# A nanobody against a bacterial adenylyltransferase

The target is a probable nicotinate-nucleotide adenylyltransferase from Gammaproteobacteria, a type of enzyme involved in making NAD. The site spans strands, helices and loops, and presents hydrophobic, polar and charged side chains to a nanobody.

Target sequence: MFAHRSNTTSQLTSATGILGGTFDPIHFGHLRTALDIRQGLGLHEIRILPCHIPGHRASPIEKTEHRLEMIRLAIDDEPGLLLDPRECEKDQTSYTVHTLLEMREELGPDHSICLIMGMDSFCTLPHWHRWQEILTLCNIIVAHRPGSHFGTQVPLSSLLSRCRISHPSMLLEQPAGGIWMQHATNIAISSTQIRQLISQRKSARYLLPDAVWNYIQANQLYQFNSLK

Starting nanobody: QVQLVESGGGLVQAGDSLRLSCAASGLNYNFYIMGWFRQAPGREREFVASISWKGSPIYGTDSVKGRFAISRDNAKNTMYLQMNSLKPEDTAVYYCAANDRPLYPDEFDYWGQGTQVTVSS

Folding the sequences together gives this model.
Amino acid sequence: MFAHRSNTTSQLTSATGILGGTFDPIHFGHLRTALDIRQGLGLHEIRILPCHIPGHRASPIEKTEHRLEMIRLAIDDEPGLLLDPRECEKDQTSYTVHTLLEMREELGPDHSICLIMGMDSFCTLPHWHRWQEILTLCNIIVAHRPGSHFGTQVPLSSLLSRCRISHPSMLLEQPAGGIWMQHATNIAISSTQIRQLISQRKSARYLLPDAVWNYIQANQLYQFNSLK
Amino acid sequence: QVQLVESGGGLVQAGDSLRLSCAASGLNYNFYIMGWFRQAPGREREFVASISWKGSPIYGTDSVKGRFAISRDNAKNTMYLQMNSLKPEDTAVYYCAANDRPLYPDEFDYWGQGTQVTVSS
């Protein structure tokens, strides 16, 4: 019989999820994913991290200030969801690896950073700038549809065999290096769908929060310009 | 306004070849990763192939590797999927998608309407 056990302290690691994207506009698909992951996995916060849209786009995509305000309106009453505008505050395009380096410096070496992405984006991970460094900086949470067979449809099978974790509690116990495959509610909502409805003068109500819908209407966002 | 328009789908017999095209407009093609996805009835959408703005391809499963070839013509803002040795299992709606260089872990930003490929035995 061992004579004693010294201090057995589980370190309660602060854990921050990151949900990146254009959010043009933010909608319930984004919001449900963020909330379900935070609550289901016990993360301390989820940061909604909108990308900078470079000036080289000749797109009707709305100004960064509008996208930021729509996010603020969407998360205003949800204390675990935060806006992180850092990429939008720069005058050049940010790569995810650079954003993660900044967040690692800000949050420290022991803080769990969880990069949240869908299966479609995960499949393209080897295209990402300096993609092999990403798991040295964060854990990855892959949100996927119930009933999918991800193992046969993912080009990263060797990475998964090395890095996939078997229990979601490991996301709270390590700062980086794990991949968790998370079953998420499939909500068939996209920003493209919303923009198309509005350009056709149709309502996007109930695809995004009322505050965001009212903002879109008040600022006449995403409307087809018919002036000639 | 960004638009992705697929073409080249159709009904073919097993063993045939088919070439899909995706014409992109309203975006700076040199900054986008382009991809092909497919969805058969009752199944989840499946990653088929993607190609970086520099022309580097990624293929999904081994069943696609070696039979399909993705390419892009940046001057024409068009991506292609050459599908050889088609099998009935390749029957699906094929979707073109685009994402602004993989700076963001979100879903692909833009999707086409899809083109049907049907492979009869």

All structures here are computed, and each verdict rests on a prediction of the interface, with no affinity measured. Numbering runs sequentially along each chain and follows no antibody scheme. Mutations are always in the nanobody, and each variant is compared with the parent sequence, the best design up to that point.

## CDR1 and CDR2 beside the target's His127

The first variant is Ser50Thr, at a CDR2 serine that hydrogen-bonds to the target's His127. It is expected to hurt badly, and the complex can no longer be modelled with confidence. Threonine keeps the hydroxyl, so its extra methyl may crowd the histidine or turn the hydroxyl away.

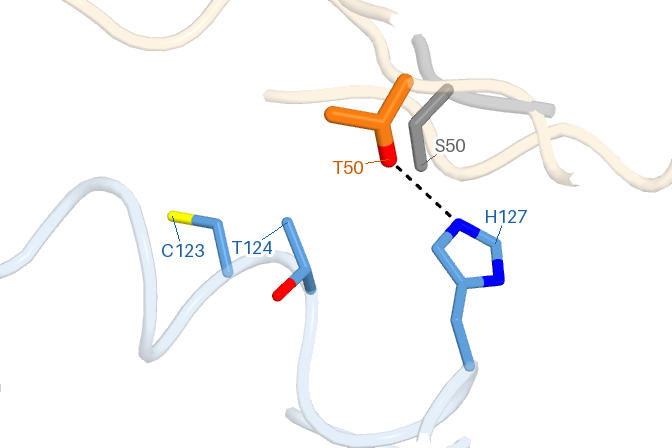
Ser50Thr near Cys123, Thr124 and His127, with the old side chain gray, the new one orange and target residues blue, as in all close-ups. These views use one predicted model apiece and draw its polar contacts as dashes; the description keeps to bonds found in a majority of the models.

Ile33Lys changes a CDR1 side chain that rests against the same histidine. This is computed to be strongly unfavorable, leaving no reliable pose. A flexible, charged lysine is probably a poor substitute for a compact hydrophobic surface against the ring.

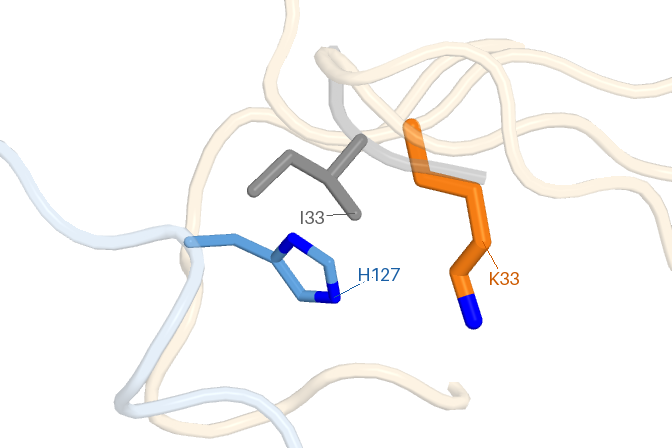
Ile33Lys beside the target's His127.

## CDR3 and its neighboring loops

Arg101Asp reverses the charge of a CDR3 residue that only grazes the target's Thr93 and Tyr95. The mutation is expected to hurt, and the binding mode becomes uncertain. Such faint contacts do not explain the result.

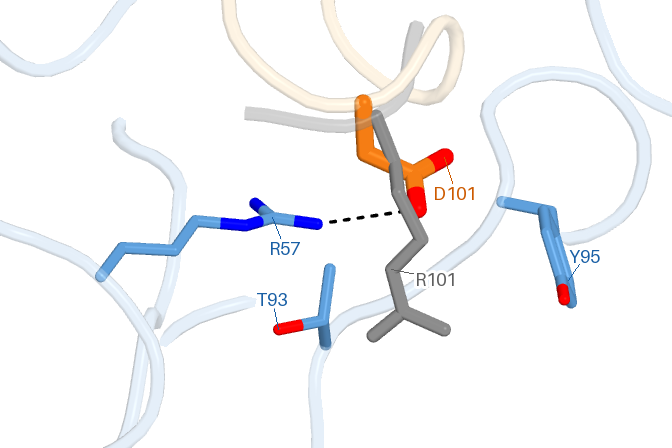
Arg101Asp with the target's Arg57, Thr93 and Tyr95.

Tyr32Asn, Ser50Thr and Glu107Asp come together. In the parent, Tyr32 hydrogen-bonds to the target's Arg57, Ser50 does so to His127, and Glu107 brushes Ser121. The combination is computed to be unfavorable, with no dependable model of the complex. Ser50Thr is damaging alone and could account for this, so we learn little about the other two.

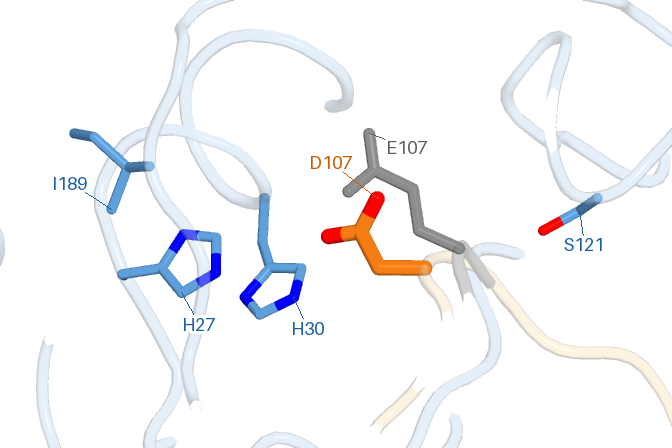
Glu107Asp with the target's His27, His30, Ser121 and Ile189.

The next variant carries Pro57Tyr, Pro102Ile and Leu103Met. Pro57 skims the target's His127 and Pro102 leans on Trp128, while Leu103 contacts Thr93 and Tyr95 and hydrogen-bonds through its backbone to Thr96. Together they are expected to hurt a great deal, and no convincing pose emerges. Removing two prolines while adding bulk could disturb both loops, but no single mutation can be blamed.

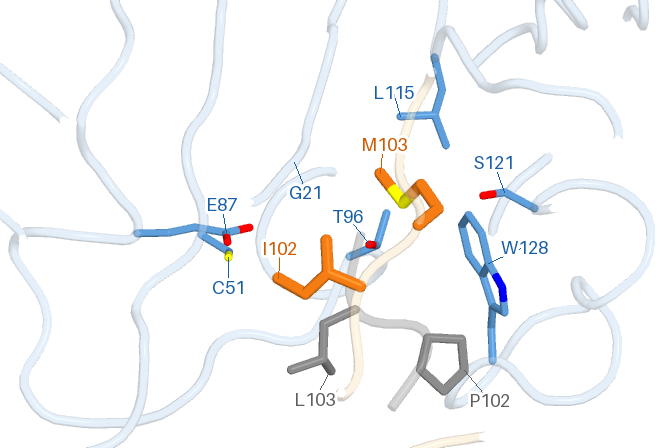
Leu103Met and Pro102Ile laid onto the parent's pose, among target residues including Cys51, Thr96 and Trp128.

## The end of CDR3 and the target's Arg57 and Arg195

Glu107Asp and Asp109Glu exchange the lengths of two acidic side chains. Glu107 has only marginal contact with the target's Ser121, and Asp109 makes a backbone hydrogen bond to Thr192. The pair is expected to help, and it becomes the parent sequence.

Glu109 now forms salt bridges with the target's Arg57 and Arg195, and the nanobody's Asp100 also pairs with Arg57. Asp107 lies near the target's Asp120, a potentially repulsive arrangement. The longer reach of glutamate is the likeliest source of the gain, although neither mutation is tested alone.

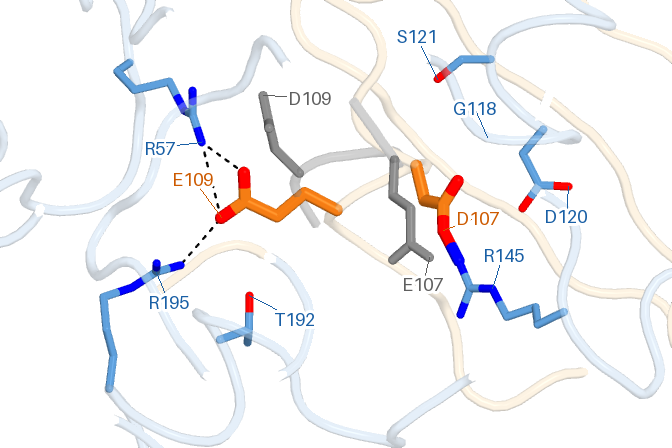
Glu107Asp and Asp109Glu with target residues including Arg57, Asp120 and Arg195.

Glu109Arg puts a positive charge in place of the acid bridging those arginines. The effect is computed to be very unfavorable, and the nanobody has no well-defined placement. Presumably attraction has turned into repulsion.

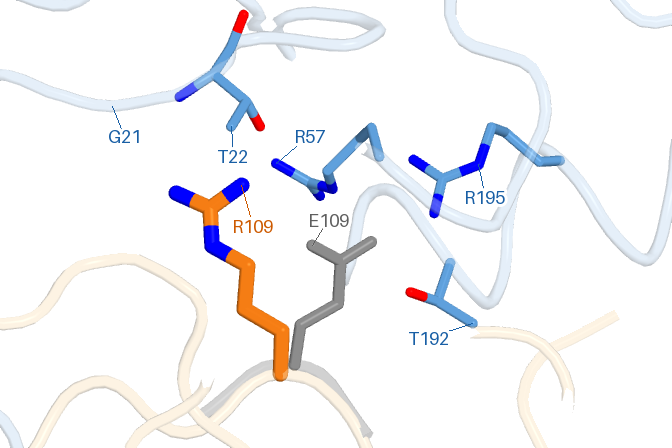
Glu109Arg laid onto the parent's pose, near the target's Arg57, Thr192 and Arg195.

Ser56Asn and Glu109Leu alter a serine at the fringe of the target's His127 and the same bridging glutamate. A large penalty is expected, with no trustworthy pose. Leucine cannot make salt bridges, which fits a need for an acid at 109, though Asn56 may contribute.

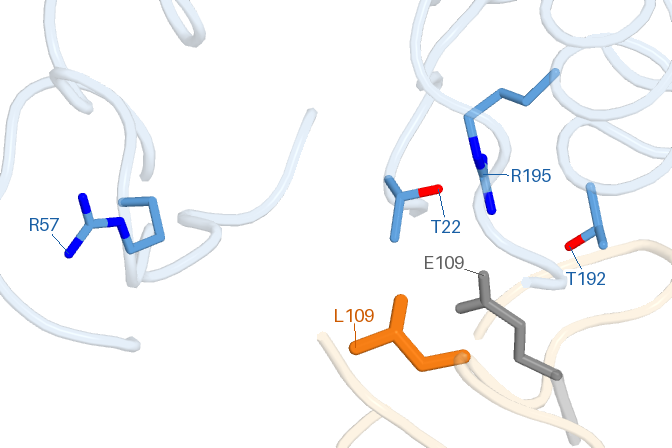
Glu109Leu with the target's Thr22, Arg57, Thr192 and Arg195.

## CDR2 and the middle of CDR3

Ser50Asn, Pro105Asp and Asp107Trp change the hydrogen-bond partner of the target's His127, a proline lying against Gly20 and Met117, and the acid near Asp120. This variant is expected to hurt severely and yields no credible complex. Asp105 may bury a charge, Trp107 may be too large, and Asn50 may fit poorly where serine sat; these possibilities cannot be separated.

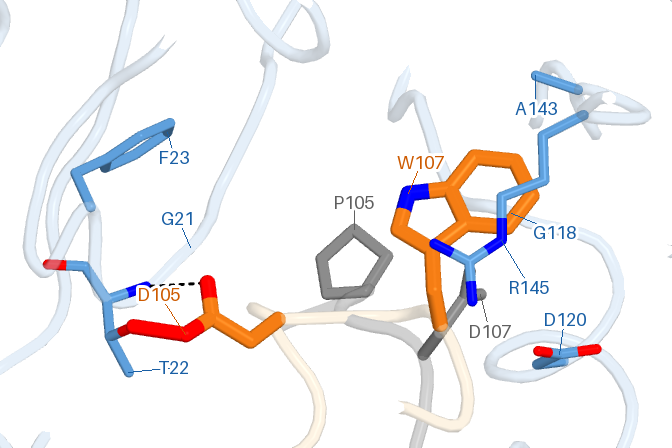
Asp107Trp and Pro105Asp among target residues including Gly21, Thr22, Asp120 and Arg145.

Ile58Asn is paired with Asp100Leu. Ile58 covers the target's Thr124, Pro126 and His127, while Asp100 hydrogen-bonds to His56 and forms a salt bridge with Arg57. The pair is computed to be highly unfavorable, and the pose is left in doubt. Either mismatch could be responsible: an amide on a largely nonpolar patch, or a hydrocarbon facing polar partners.

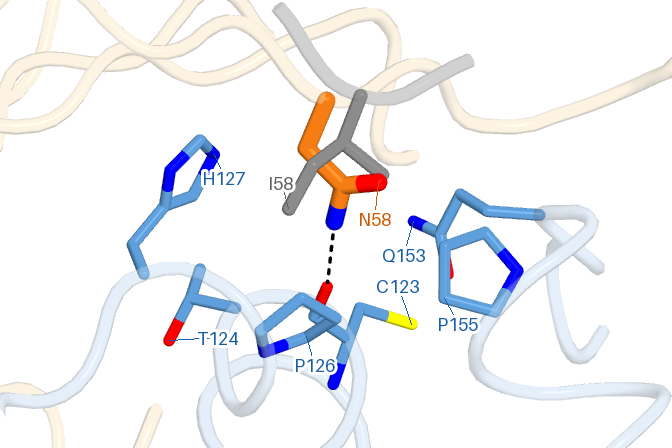
Ile58Asn with target residues including Thr124, Pro126, His127 and Pro155.

In the variant combining Ile51Val, Ser56Asp and Pro102Val, the first two positions hardly reach the target's His127, and the proline is the one against Trp128. The result is computed to be favorable, and all three mutations pass into the parent sequence.

Val51 and Asp56 stay peripheral, while Val102 settles against the target's Thr93 and Tyr95. The nanobody's Gly60 and Asp62 gain backbone hydrogen bonds with the target's Thr152, and Asp100 lies against His56 but loses its salt bridge to Arg57. Valine may let CDR3 seat better, but the credit belongs to the set.

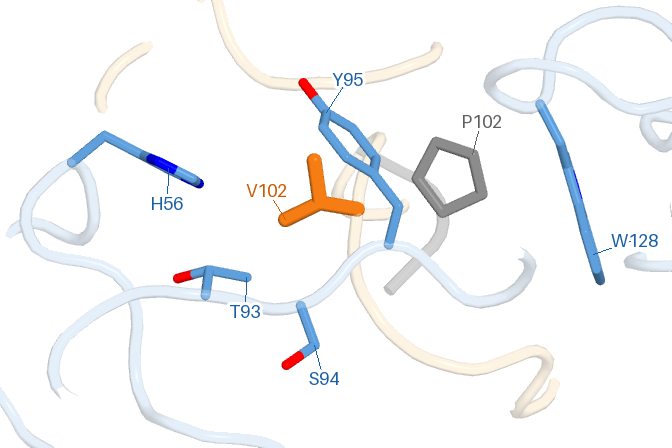
Pro102Val with the target's His56, Thr93, Ser94, Tyr95 and Trp128.

Pro105Ala trims a ring that in this parent touches the target's Met117 and Trp128. Alanine is expected to help and is carried forward. It sits against the target's Gly20. In the framework, Phe47 regains contact with the target's Pro155 and Thr61 meets Gln153, while the bonds to Thr152 disappear. A smaller residue with a freer backbone plausibly fits better against the strand.

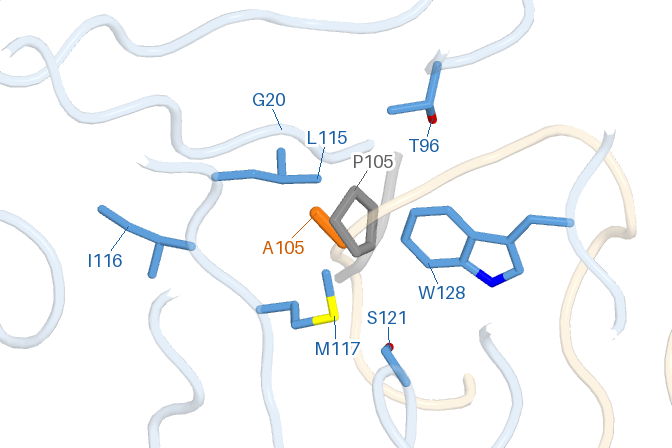
Pro105Ala among target residues including Gly20, Met117 and Trp128.

Ile58Ser, Tyr59Asn and Phe108Tyr follow. Ile58 now spans the target's Thr124, Pro126, His127 and Pro155; Tyr59 just reaches Pro155; and Phe108 lies against Asp120 and Thr124. These mutations are expected to hurt substantially, and the nanobody cannot be placed reliably. Both polar replacements of Ile58 thus occur in much poorer variants, suggesting that its hydrophobic bulk matters, though neither is isolated.

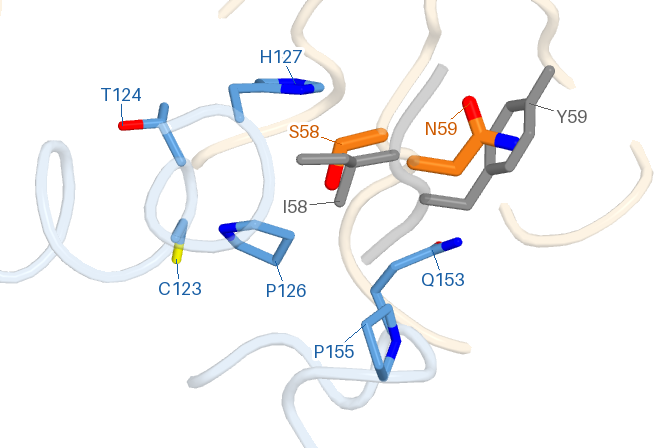
Ile58Ser and Tyr59Asn near target residues including Pro126, His127, Gln153 and Pro155.

## CDR3 between the target's Gly20 and His56

Tyr104Gly removes a ring that nestles among the target's Gly20, Thr96, Leu115 and Trp128 and hydrogen-bonds to Glu87. The loss is computed to be unfavorable. The nanobody shifts, and Gly104 makes only glancing contacts around the target's Gly20 and Met117. Its Phe31, Leu103 and Asp107 find new contacts, but Phe47 and Thr61 lose theirs and Glu109 parts from the target's Arg57. The tyrosine appears to anchor the loop by filling a pocket and bonding within it.

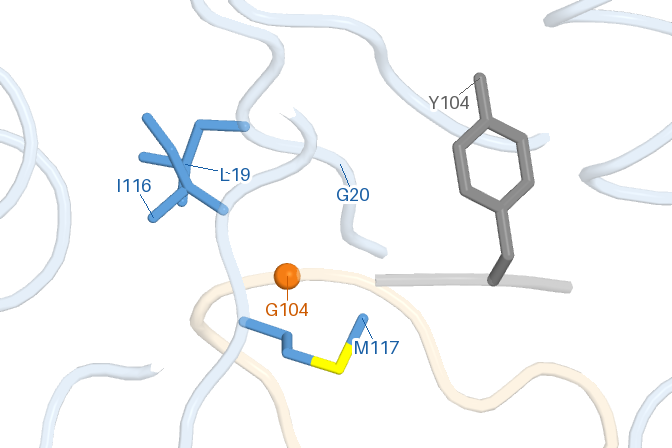
Tyr104Gly, with the parent laid onto the new pose, beside the target's Leu19, Gly20, Ile116 and Met117.

Ser52Thr, Pro57Thr and Tyr104Pro combine a change at that tyrosine with two beside the target's His127, which Ser52 contacts and Pro57 skims. The variant is expected to hurt. Both threonines preserve those contacts, but Pro104 retains only the target's Trp128, and Ala105 trades its contact with Gly20 for a backbone hydrogen bond to Ser121. An underfilled pocket and the missing bond to Glu87 are the likeliest causes.

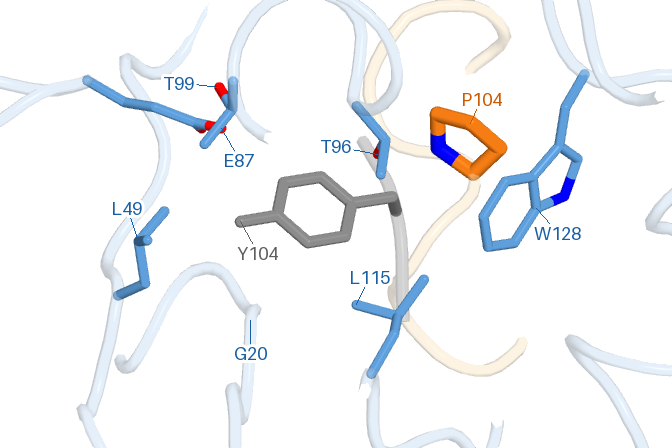
Tyr104Pro among target residues including Gly20, Glu87, Leu115 and Trp128.

Tyr104Pro appears again with Asp100Phe and Leu103Asp. In the parent, Tyr104 fills its pocket, Asp100 hydrogen-bonds to the target's His56, and Leu103 rests on Cys51. The net effect is computed to be unfavorable.

In a shifted pose, Phe100 meets the target's Cys51, Pro54 and Thr93, Asp103 hydrogen-bonds to Thr96, and Pro104 makes little contact. Glu109 bonds to the target's Thr22 and Thr192 but loses Arg57, and Phe47 and Thr61 disengage. The new contacts seem not to repay these losses.

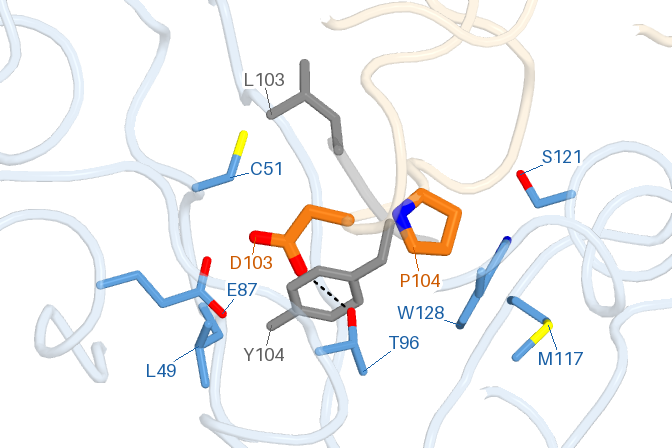
Tyr104Pro and Leu103Asp with target residues including Cys51, Glu87, Thr96 and Trp128.

Asp100Phe alone tests the residue bonded to the target's His56, with Tyr104 intact. It is expected to hurt. The ring lies against the target's Ile53 and Thr93, and the pose moves. The nanobody's Val2 and Leu103 gain contacts, but Tyr104 loses the target's Trp128, Glu109 its bridge to Arg57, and Tyr110 its hydrogen bond to Ser59. Accommodating the ring probably pulls CDR3 away from better interactions.

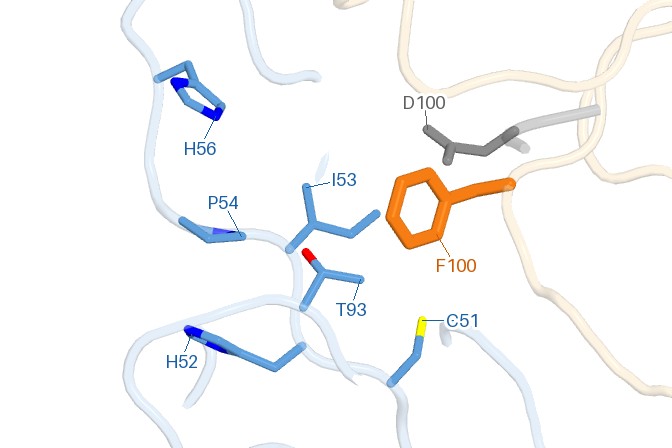
Asp100Phe with target residues including Ile53, Pro54, His56 and Thr93.

## The whole interface

The best design overall is the parent sequence established by Pro105Ala, which also carries Ile51Val, Ser56Asp, Pro102Val, Glu107Asp and Asp109Glu. It is computed to be far more favorable than the start, although its predicted interface is only moderately confident.

Final nanobody: QVQLVESGGGLVQAGDSLRLSCAASGLNYNFYIMGWFRQAPGREREFVASVSWKGDPIYGTDSVKGRFAISRDNAKNTMYLQMNSLKPEDTAVYYCAANDRVLYADDFEYWGQGTQVTVSS

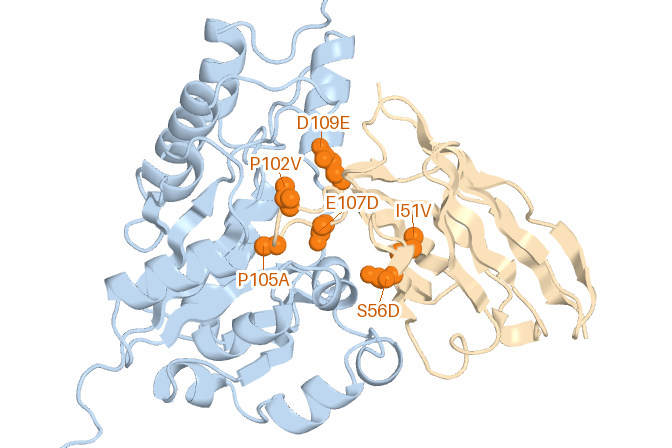
The final complex, with the target pale blue, the nanobody pale orange and side chains that differ from the start as orange spheres.

The predictions favor a CDR3 with tyrosine at 104, filling the pocket and bonding to the target's Glu87, followed by a small alanine at 105 against Gly20. They favor glutamate at 109, facing the target's Arg57 and Arg195, and aspartate at 100 beside His56. Valine at 102 is supported only as part of a combination.

Around the target's His127, the preference is for isoleucine at 33, a small hydrogen-bonding serine at 50 and, less directly, a hydrophobic residue at 58. The modelled interface also uses the nanobody's framework, with Glu44 paired to the target's Arg145, Arg45 to Asp120, and Phe47 against Cys123 and Pro155, though none of these is varied.

The changes predicted to be worth avoiding are a positive or nonpolar residue at 109, a small one at 104, bulky hydrophobes at 100, aspartate at 101, lysine at 33 and even one extra methyl at 50. New local contacts appear to be a poor trade when they displace CDR3 from its pocket or its charged partners.